Client: The target is a bacterial DUF2283 domain-containing protein, possibly just one domain of it, and the binder is a 124-residue nanobody.

Target sequence: MRLSYHADTDSLYIHLVERPGTEAQEVAPGIVVDFDDSGKPVGIDIDHAQSVLDLTTLEAESLPLKVSTA

Starting design: QVKLEESGGGLVQAGGSLRLSCAASERTSDIRTLAWFRQAPGAEREFVAVISWFDDWTYYADSVKGRFTISRDNAKVTVYLQMNNLKREDTAVYFCAVSSRHGLSYKEENYKYWGQGTQVTVSS

Predicted structure:
Amino acid sequence: MRLSYHADTDSLYIHLVERPGTEAQEVAPGIVVDFDDSGKPVGIDIDHAQSVLDLTTLEAESLPLKVSTA
Amino acid sequence: QVKLEESGGGLVQAGGSLRLSCAASERTSDIRTLAWFRQAPGAEREFVAVISWFDDWTYYADSVKGRFTISRDNAKVTVYLQMNNLKREDTAVYFCAVSSRHGLSYKEENYKYWGQGTQVTVSS
């Protein structure tokens, strides 16, 4: 999962997966979900990100991350 | 309103290379993804490649992977398509398009502004 903030537009894009989408649905004002051909979500676009999100912190807990070791 | 102008098309021999350019009339918040499509005579318009305005996130049609490279110059508000190892099947009118969505898309209905196209003809 990858988060991309775009200061030019004050928007946050959340890459759920790196696949492109084919459909978009505004699920709330300024929040759009992108879906692939199968109807699976691939990304989330949040406009007015500084006014609706706290972008000064990011915390992630209990993610099932895989650690590669040699 | 964003106006798009393609250039760089022409006649080229198979195996050759060509670079297309598409300049936008101005930078607006409506320019968030930039794409190339193409239309051969008698065919539907098909997706070629797309790039994010903000980073190096790109996506290519399978038919052009490894031969074509999409890029951009933010200062010039210009998207490019470097086409290498051209084949007769690449003969088409090439269109640039832009979308106000940040997510990449290969569906033409997601693109709001379109250029008028530039012809690429690949000969033997």

How does it sit?

Consultant: All structures and outcomes here are computed predictions, with no binding measured. Numbering is sequential along each chain, with no antibody scheme.

The binder uses all three CDR loops against the target's strands and neighbouring loops. In CDR1, Arg27 forms a salt bridge with target Asp8, and Arg32 rests against target Thr9. In CDR2, Phe54 meets target His6, Asp55 pairs with target Arg2, Trp57 covers target Tyr13 and His15, and Tyr59 lies against target Pro20.

In CDR3, His102 nestles against target His6, Tyr13 and Asp45, hydrogen bonding to target Thr9, Ser11 and Asp45. Binder Leu104 and Ser105 hydrogen bond to the backbone of target Gly21. Binder Tyr106 lies over target Pro20 and Thr22 and hydrogen bonds to target Asp37, while binder Lys107 also touches that threonine.

Client: The first trial edits the binder's tryptophan 57 to phenylalanine and tyrosine 106 to asparagine. What's the effect on binding?

Consultant: Negative, as predicted, so the starting design remains the running best. The variant cannot be placed reliably. Both edits shrink aromatic side chains that cover target surface, which may matter, but their effects can't be separated.

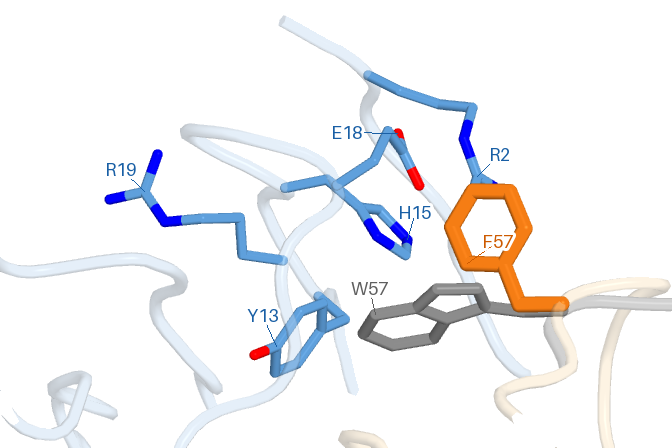
Tryptophan 57 to phenylalanine, laid onto the earlier pose near target Tyr13 and His15, with the old side chain gray, the new orange and target residues blue. Each close-up shows one of several predicted models, with close polar atoms joined by dashes; only those that persist from model to model count as bonds in the text.

Client: Comment on whether serine 29 to alanine favours binding.

Consultant: It is predicted to make little difference, and the running best stands. This CDR1 serine only grazes target Thr9 and alanine makes no lasting contact, so the hydroxyl seems dispensable.

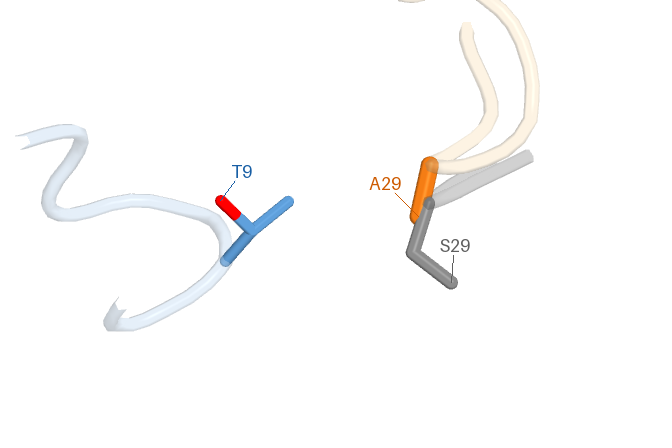
Serine 29 to alanine, with target Thr9.

Client: How does binding shift, if at all, with phenylalanine 54 to tyrosine and glutamate 109 to lysine?

Consultant: It shifts upward in the prediction, making this the running best. Tyrosine keeps the ring against target His6 and adds packing and a hydrogen bond with target Asp8. In CDR3, the glutamate has no stable partner, whereas lysine forms a salt bridge with target Glu23. Both suit acidic neighbours, and either could contribute.

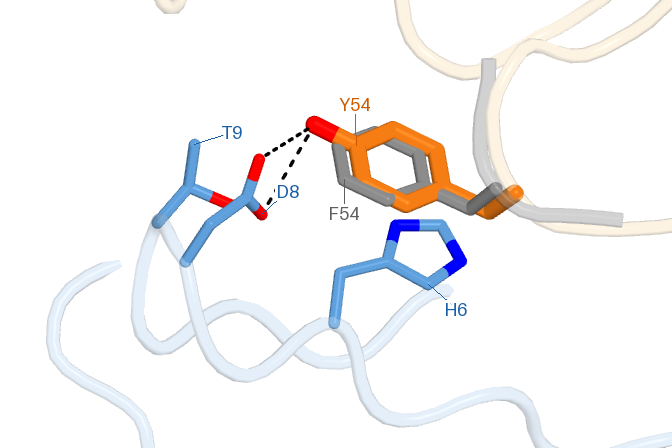
Phenylalanine 54 to tyrosine, with target His6, Asp8 and Thr9.

Client: What's the effect of tyrosine 54 to aspartate with histidine 102 to arginine?

Consultant: The predicted effect is negative, and neither is kept. No dependable pose emerges. Aspartate would put negative charge beside target Asp8, and arginine may be too long for the histidine's site among target His6, Ser11, Tyr13 and Asp45.

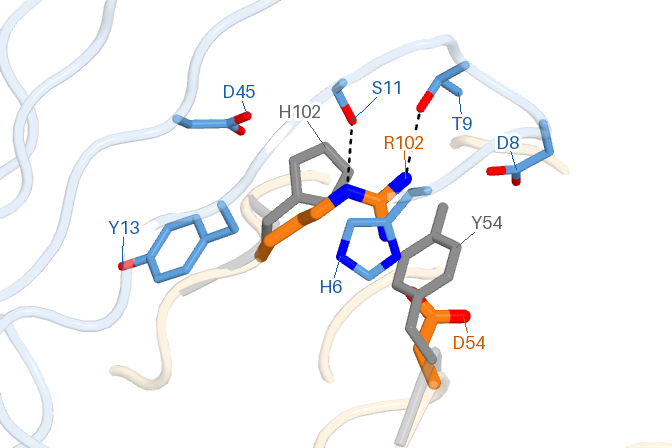
Tyrosine 54 to aspartate and histidine 102 to arginine, with target His6, Asp8, Tyr13 and Asp45.

Client: Does tyrosine 54 to aspartate with tryptophan 57 to glutamate favour binding?

Consultant: It strongly disfavours predicted binding and is dropped. The pose is uncertain, but in the running best Trp57 covers target Tyr13 and His15 and hydrogen bonds to target Glu18. Trading two rings for carboxylates plausibly sacrifices packing and invites repulsion from target Asp8 and Glu18.

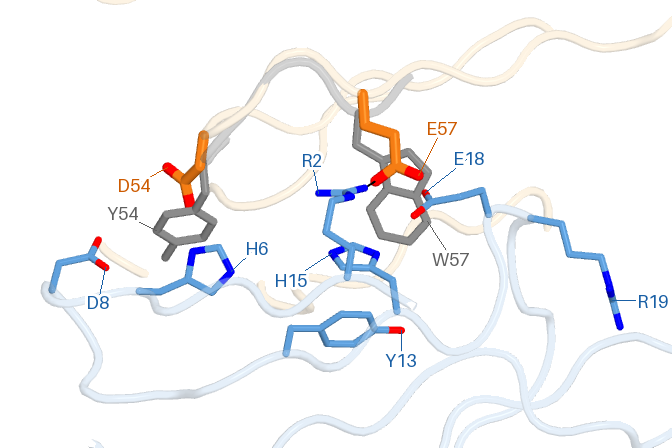
Tyrosine 54 to aspartate and tryptophan 57 to glutamate, with target Asp8, Tyr13, His15 and Glu18.

Client: Can you tell me how binding shifts with tyrosine 59 to valine?

Consultant: Modelled binding shifts downward, so tyrosine stays. Valine still touches target Pro20, but binder Trp57 loses its hydrogen bond to the backbone of target Glu18. A flat aromatic face probably suits the proline ring better than a short, branched side chain.

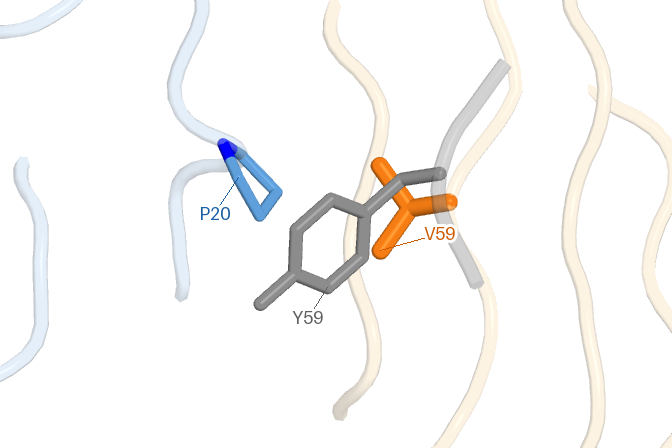
Tyrosine 59 to valine, with target Pro20.

Client: What's the effect of tryptophan 57 to tyrosine with tyrosine 106 to aspartate?

Consultant: Negative, by prediction, and the running best holds. The variant's placement is unresolved. Tyrosine offers less surface than tryptophan, while aspartate removes the ring over target Pro20 and Thr22 and would bring like charge toward target Asp37. Either could be responsible.

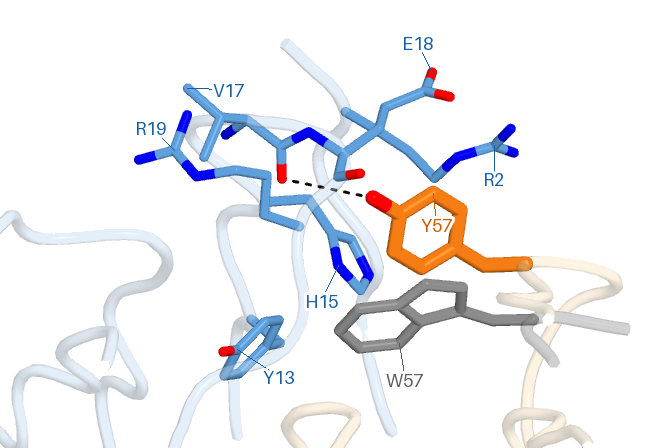
Tryptophan 57 to tyrosine, with target Tyr13, His15 and Glu18.

Client: Comment on arginine 101 to tyrosine with tyrosine 106 to lysine.

Consultant: The pair disfavours computed binding and is set aside. Position 101, in CDR3, exchanges a salt bridge with target Asp34 for packing against target Ala24 and Val32. Lysine at 106 merely brushes target Thr22. The pose moves: binder Arg32 gains salt bridges with target Asp45 and Asp47, but binder Asp55 loses target Arg2 and binder Trp57 leaves target Tyr13. The gains apparently don't compensate.

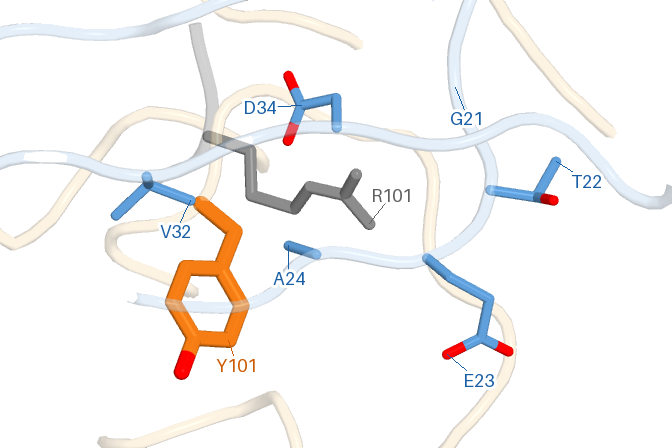
Arginine 101 to tyrosine, with target Ala24, Val32 and Asp34.

Client: How does binding shift with histidine 102 to asparagine?

Consultant: Upward, the prediction says, and this becomes the running best. Asparagine keeps the packing against target His6, Tyr13 and Asp45 and the hydrogen bonds to target His6, Ser11 and Asp45, losing the one to target Thr9. The contacts don't explain the gain, though a compact amide may fit this polar site more comfortably.

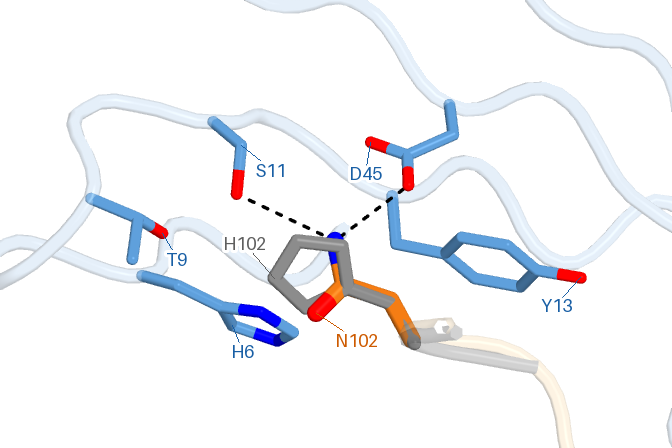
Histidine 102 to asparagine, with target His6, Thr9, Ser11, Tyr13 and Asp45.

Client: What's the effect of aspartate 55 to proline?

Consultant: Strongly negative in the prediction, so aspartate stays. The salt bridge with target Arg2 gives way to contact with target Ser4. Neighbouring binder Tyr54 gains a backbone hydrogen bond to target His6 but loses its side-chain hold on target His6 and Asp8. Proline's rigid backbone probably reshapes CDR2, adding to the cost of the lost charge.

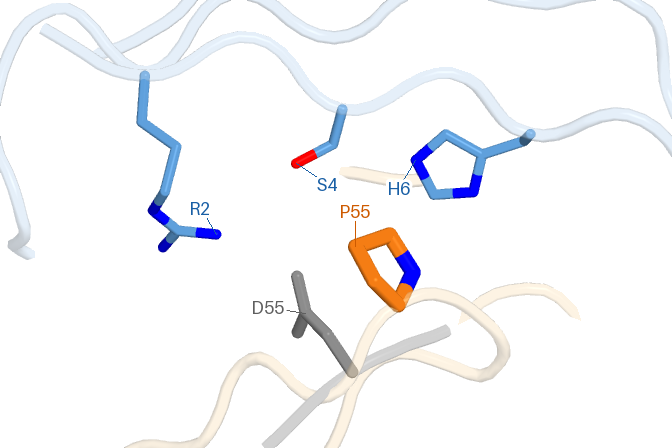
Aspartate 55 to proline, with target Arg2, Ser4 and His6.

Client: Does tyrosine 54 to leucine with leucine 104 to tyrosine favour or disfavour binding?

Consultant: It is expected to disfavour binding heavily, and neither edit survives. There is no trustworthy pose to inspect. Leucine's side chain cannot hydrogen bond to target Asp8, and a bulky ring at 104 might disturb the backbone pairing with target Gly21.

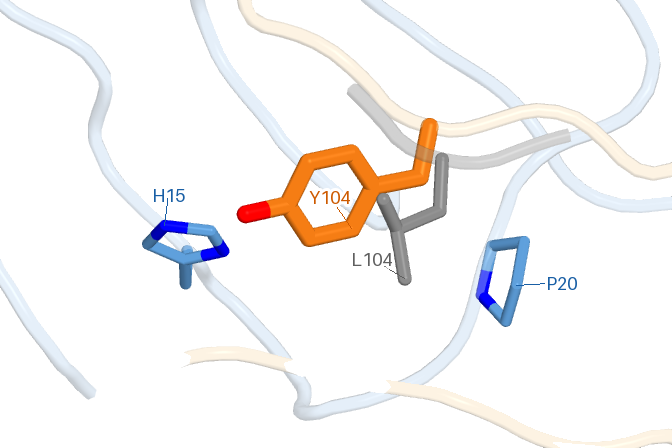
Leucine 104 to tyrosine, with target His15 and Pro20.

Client: Which way does binding shift with tyrosine 106 to histidine and lysine 109 to alanine?

Consultant: Predicted binding shifts downward, leaving the running best unchanged. Histidine still covers target Pro20 and Thr22 but lacks the hydrogen bond to target Asp37, and alanine gives up the salt bridge with target Glu23. Either lost link to an acid could account for it.

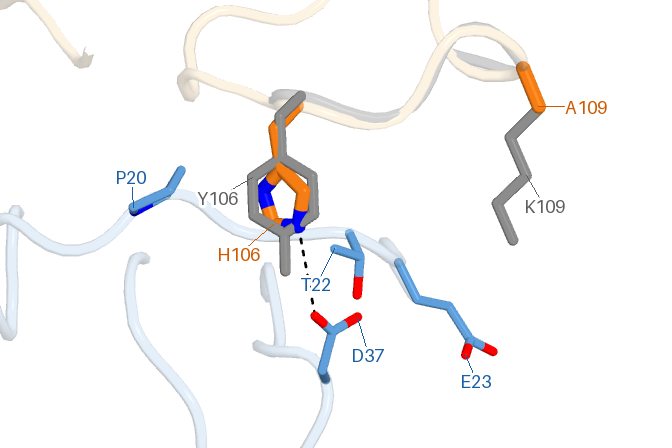
Tyrosine 106 to histidine and lysine 109 to alanine, with target Pro20, Thr22, Glu23 and Asp37.

Client: And the effect of tyrosine 54 to phenylalanine?

Consultant: Negative, as modelled, so tyrosine is retained. The ring still meets target His6, but contact with target Asp8 disappears, as does binder Asn102's hydrogen bond to target His6. Only a hydroxyl differs, so this trial suggests that group helps in its own right.

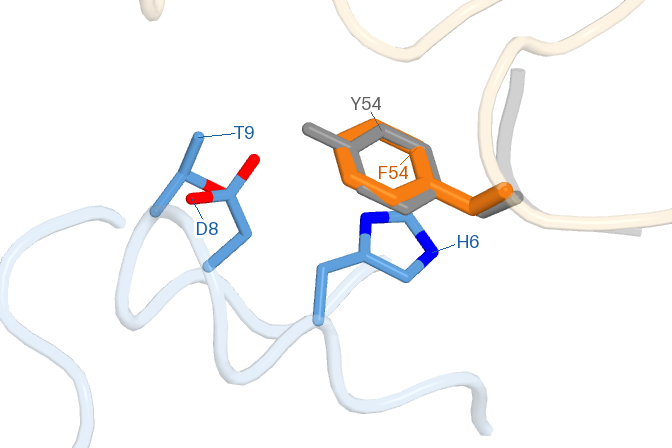
Tyrosine 54 to phenylalanine, with target His6, Asp8 and Thr9.

Client: Comment on whether serine 99 to glycine with glycine 103 to alanine favours binding.

Consultant: It favours predicted binding, and both CDR3 edits enter the running best. Position 99 has no regular target contact either way. Glycine at 103 only skims target Tyr13 and Asp34, whereas alanine settles against target Gly21 and Asp34, perhaps filling a small gap. Binder Arg32 and Lys107 gain salt bridges with target Asp45 and Asp37 respectively. That seems to outweigh binder Trp57 losing target Tyr13 and its bond to the target's Glu18 backbone, and binder Asn102 losing its bond to target His6.

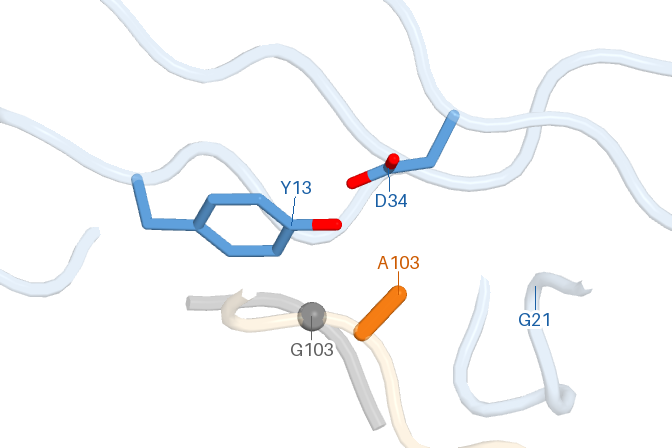
Glycine 103 to alanine, with target Tyr13, Gly21 and Asp34.

Client: How does binding shift with arginine 32 to glycine and tyrosine 54 to leucine?

Consultant: Sharply downward in the prediction, so both are discarded. Glycine forfeits the salt bridge with target Asp45. Leucine touches target His6 but not target Asp8, which also loses its salt bridge with binder Arg27. Binder Asn102 slips off target His6 too. Leaving those acids less well partnered is a likely cost.

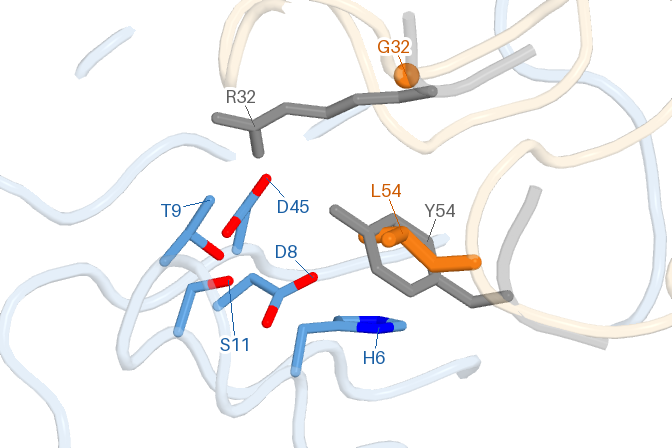
Arginine 32 to glycine and tyrosine 54 to leucine, with target His6, Asp8 and Asp45.

Client: What's the effect of asparagine 102 to histidine with alanine 103 to glycine?

Consultant: The computed effect is strongly negative, and the running best stands. Histidine bonds to target Thr9 as well as Asp45, and binder Trp57 recovers its earlier contacts. However, glycine loses alanine's snug fit, and the salt bridges from binder Arg32 and Lys107 vanish. Binder Gly99 is still present, so it appears insufficient alone.

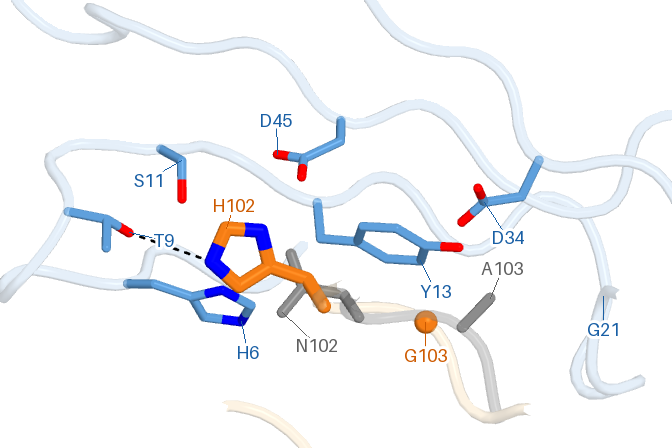
Asparagine 102 to histidine and alanine 103 to glycine, with target Thr9, Gly21, Asp34 and Asp45.

Client: Does aspartate 55 to alanine with asparagine 102 to leucine favour binding?

Consultant: It greatly disfavours modelled binding and isn't carried forward. Alanine abandons target Arg2. Leucine lies against target His6 and Tyr13 as asparagine does, but cannot hydrogen bond to target Asp45. Binder Arg32 gains a bond to target Thr9, apparently too little to offset those polar losses.

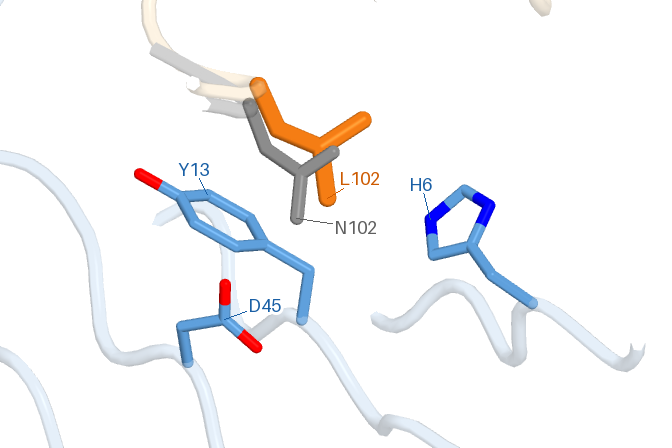
Asparagine 102 to leucine, with target His6, Tyr13 and Asp45.

Client: How does binding shift, if at all, with leucine 104 to isoleucine?

Consultant: It hardly shifts in the prediction, so leucine stays. Isoleucine adds contact with target Pro20, and binder Trp57 regains target Tyr13 and the Glu18 backbone, without clear benefit. The backbone hydrogen bond to target Gly21 persists, which may be why this similar side chain is tolerated.

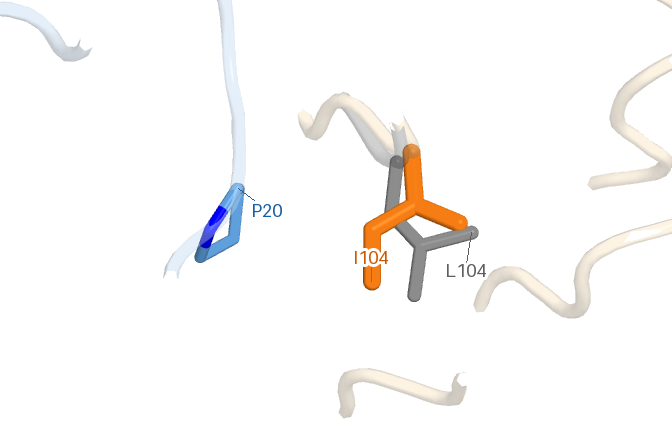
Leucine 104 to isoleucine, with target Pro20.

Client: Which design is best overall?

Consultant: The one combining phenylalanine 54 to tyrosine, serine 99 to glycine, histidine 102 to asparagine, glycine 103 to alanine and glutamate 109 to lysine. It is predicted to bind far better than the start, with a confidently modelled interface.

Final design: QVKLEESGGGLVQAGGSLRLSCAASERTSDIRTLAWFRQAPGAEREFVAVISWYDDWTYYADSVKGRFTISRDNAKVTVYLQMNNLKREDTAVYFCAVGSRNALSYKEKNYKYWGQGTQVTVSS

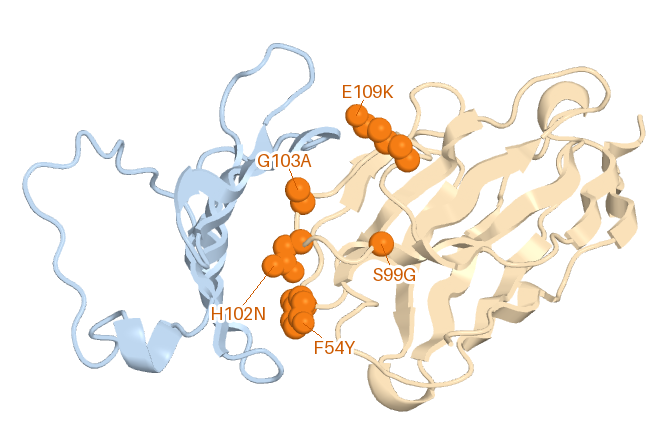
The whole final complex, with the target pale blue, the binder pale orange and side chains that differ from the start as orange spheres.

Client: What does this target want from a binder?

Consultant: The predictions favour partners for its exposed charges. Binder Arg27, Arg32, Arg101, Lys107 and Lys109 meet target Asp8, Asp45, Asp34, Asp37 and Glu23 respectively, while binder Asp55 answers target Arg2.

They also favour aromatic side chains on the binder: tyrosine at 54, whose hydroxyl reaches target Asp8; tryptophan at 57, against target His15 and Glu18; and tyrosines at 59 and 106 on target Pro20, the latter also bonding to target Asp37. In CDR3, they favour compact, polar asparagine at 102, alanine at 103 alongside glycine at 99, and leucine or isoleucine at 104, where the backbone pairs with target Gly21.

They argue against proline at 55, valine at 59, removing the hydroxyl at 54, and placing acids near the target's own. Replacing 57 or 106 also looks unpromising, though that evidence, like the evidence against added acids, comes only from paired edits.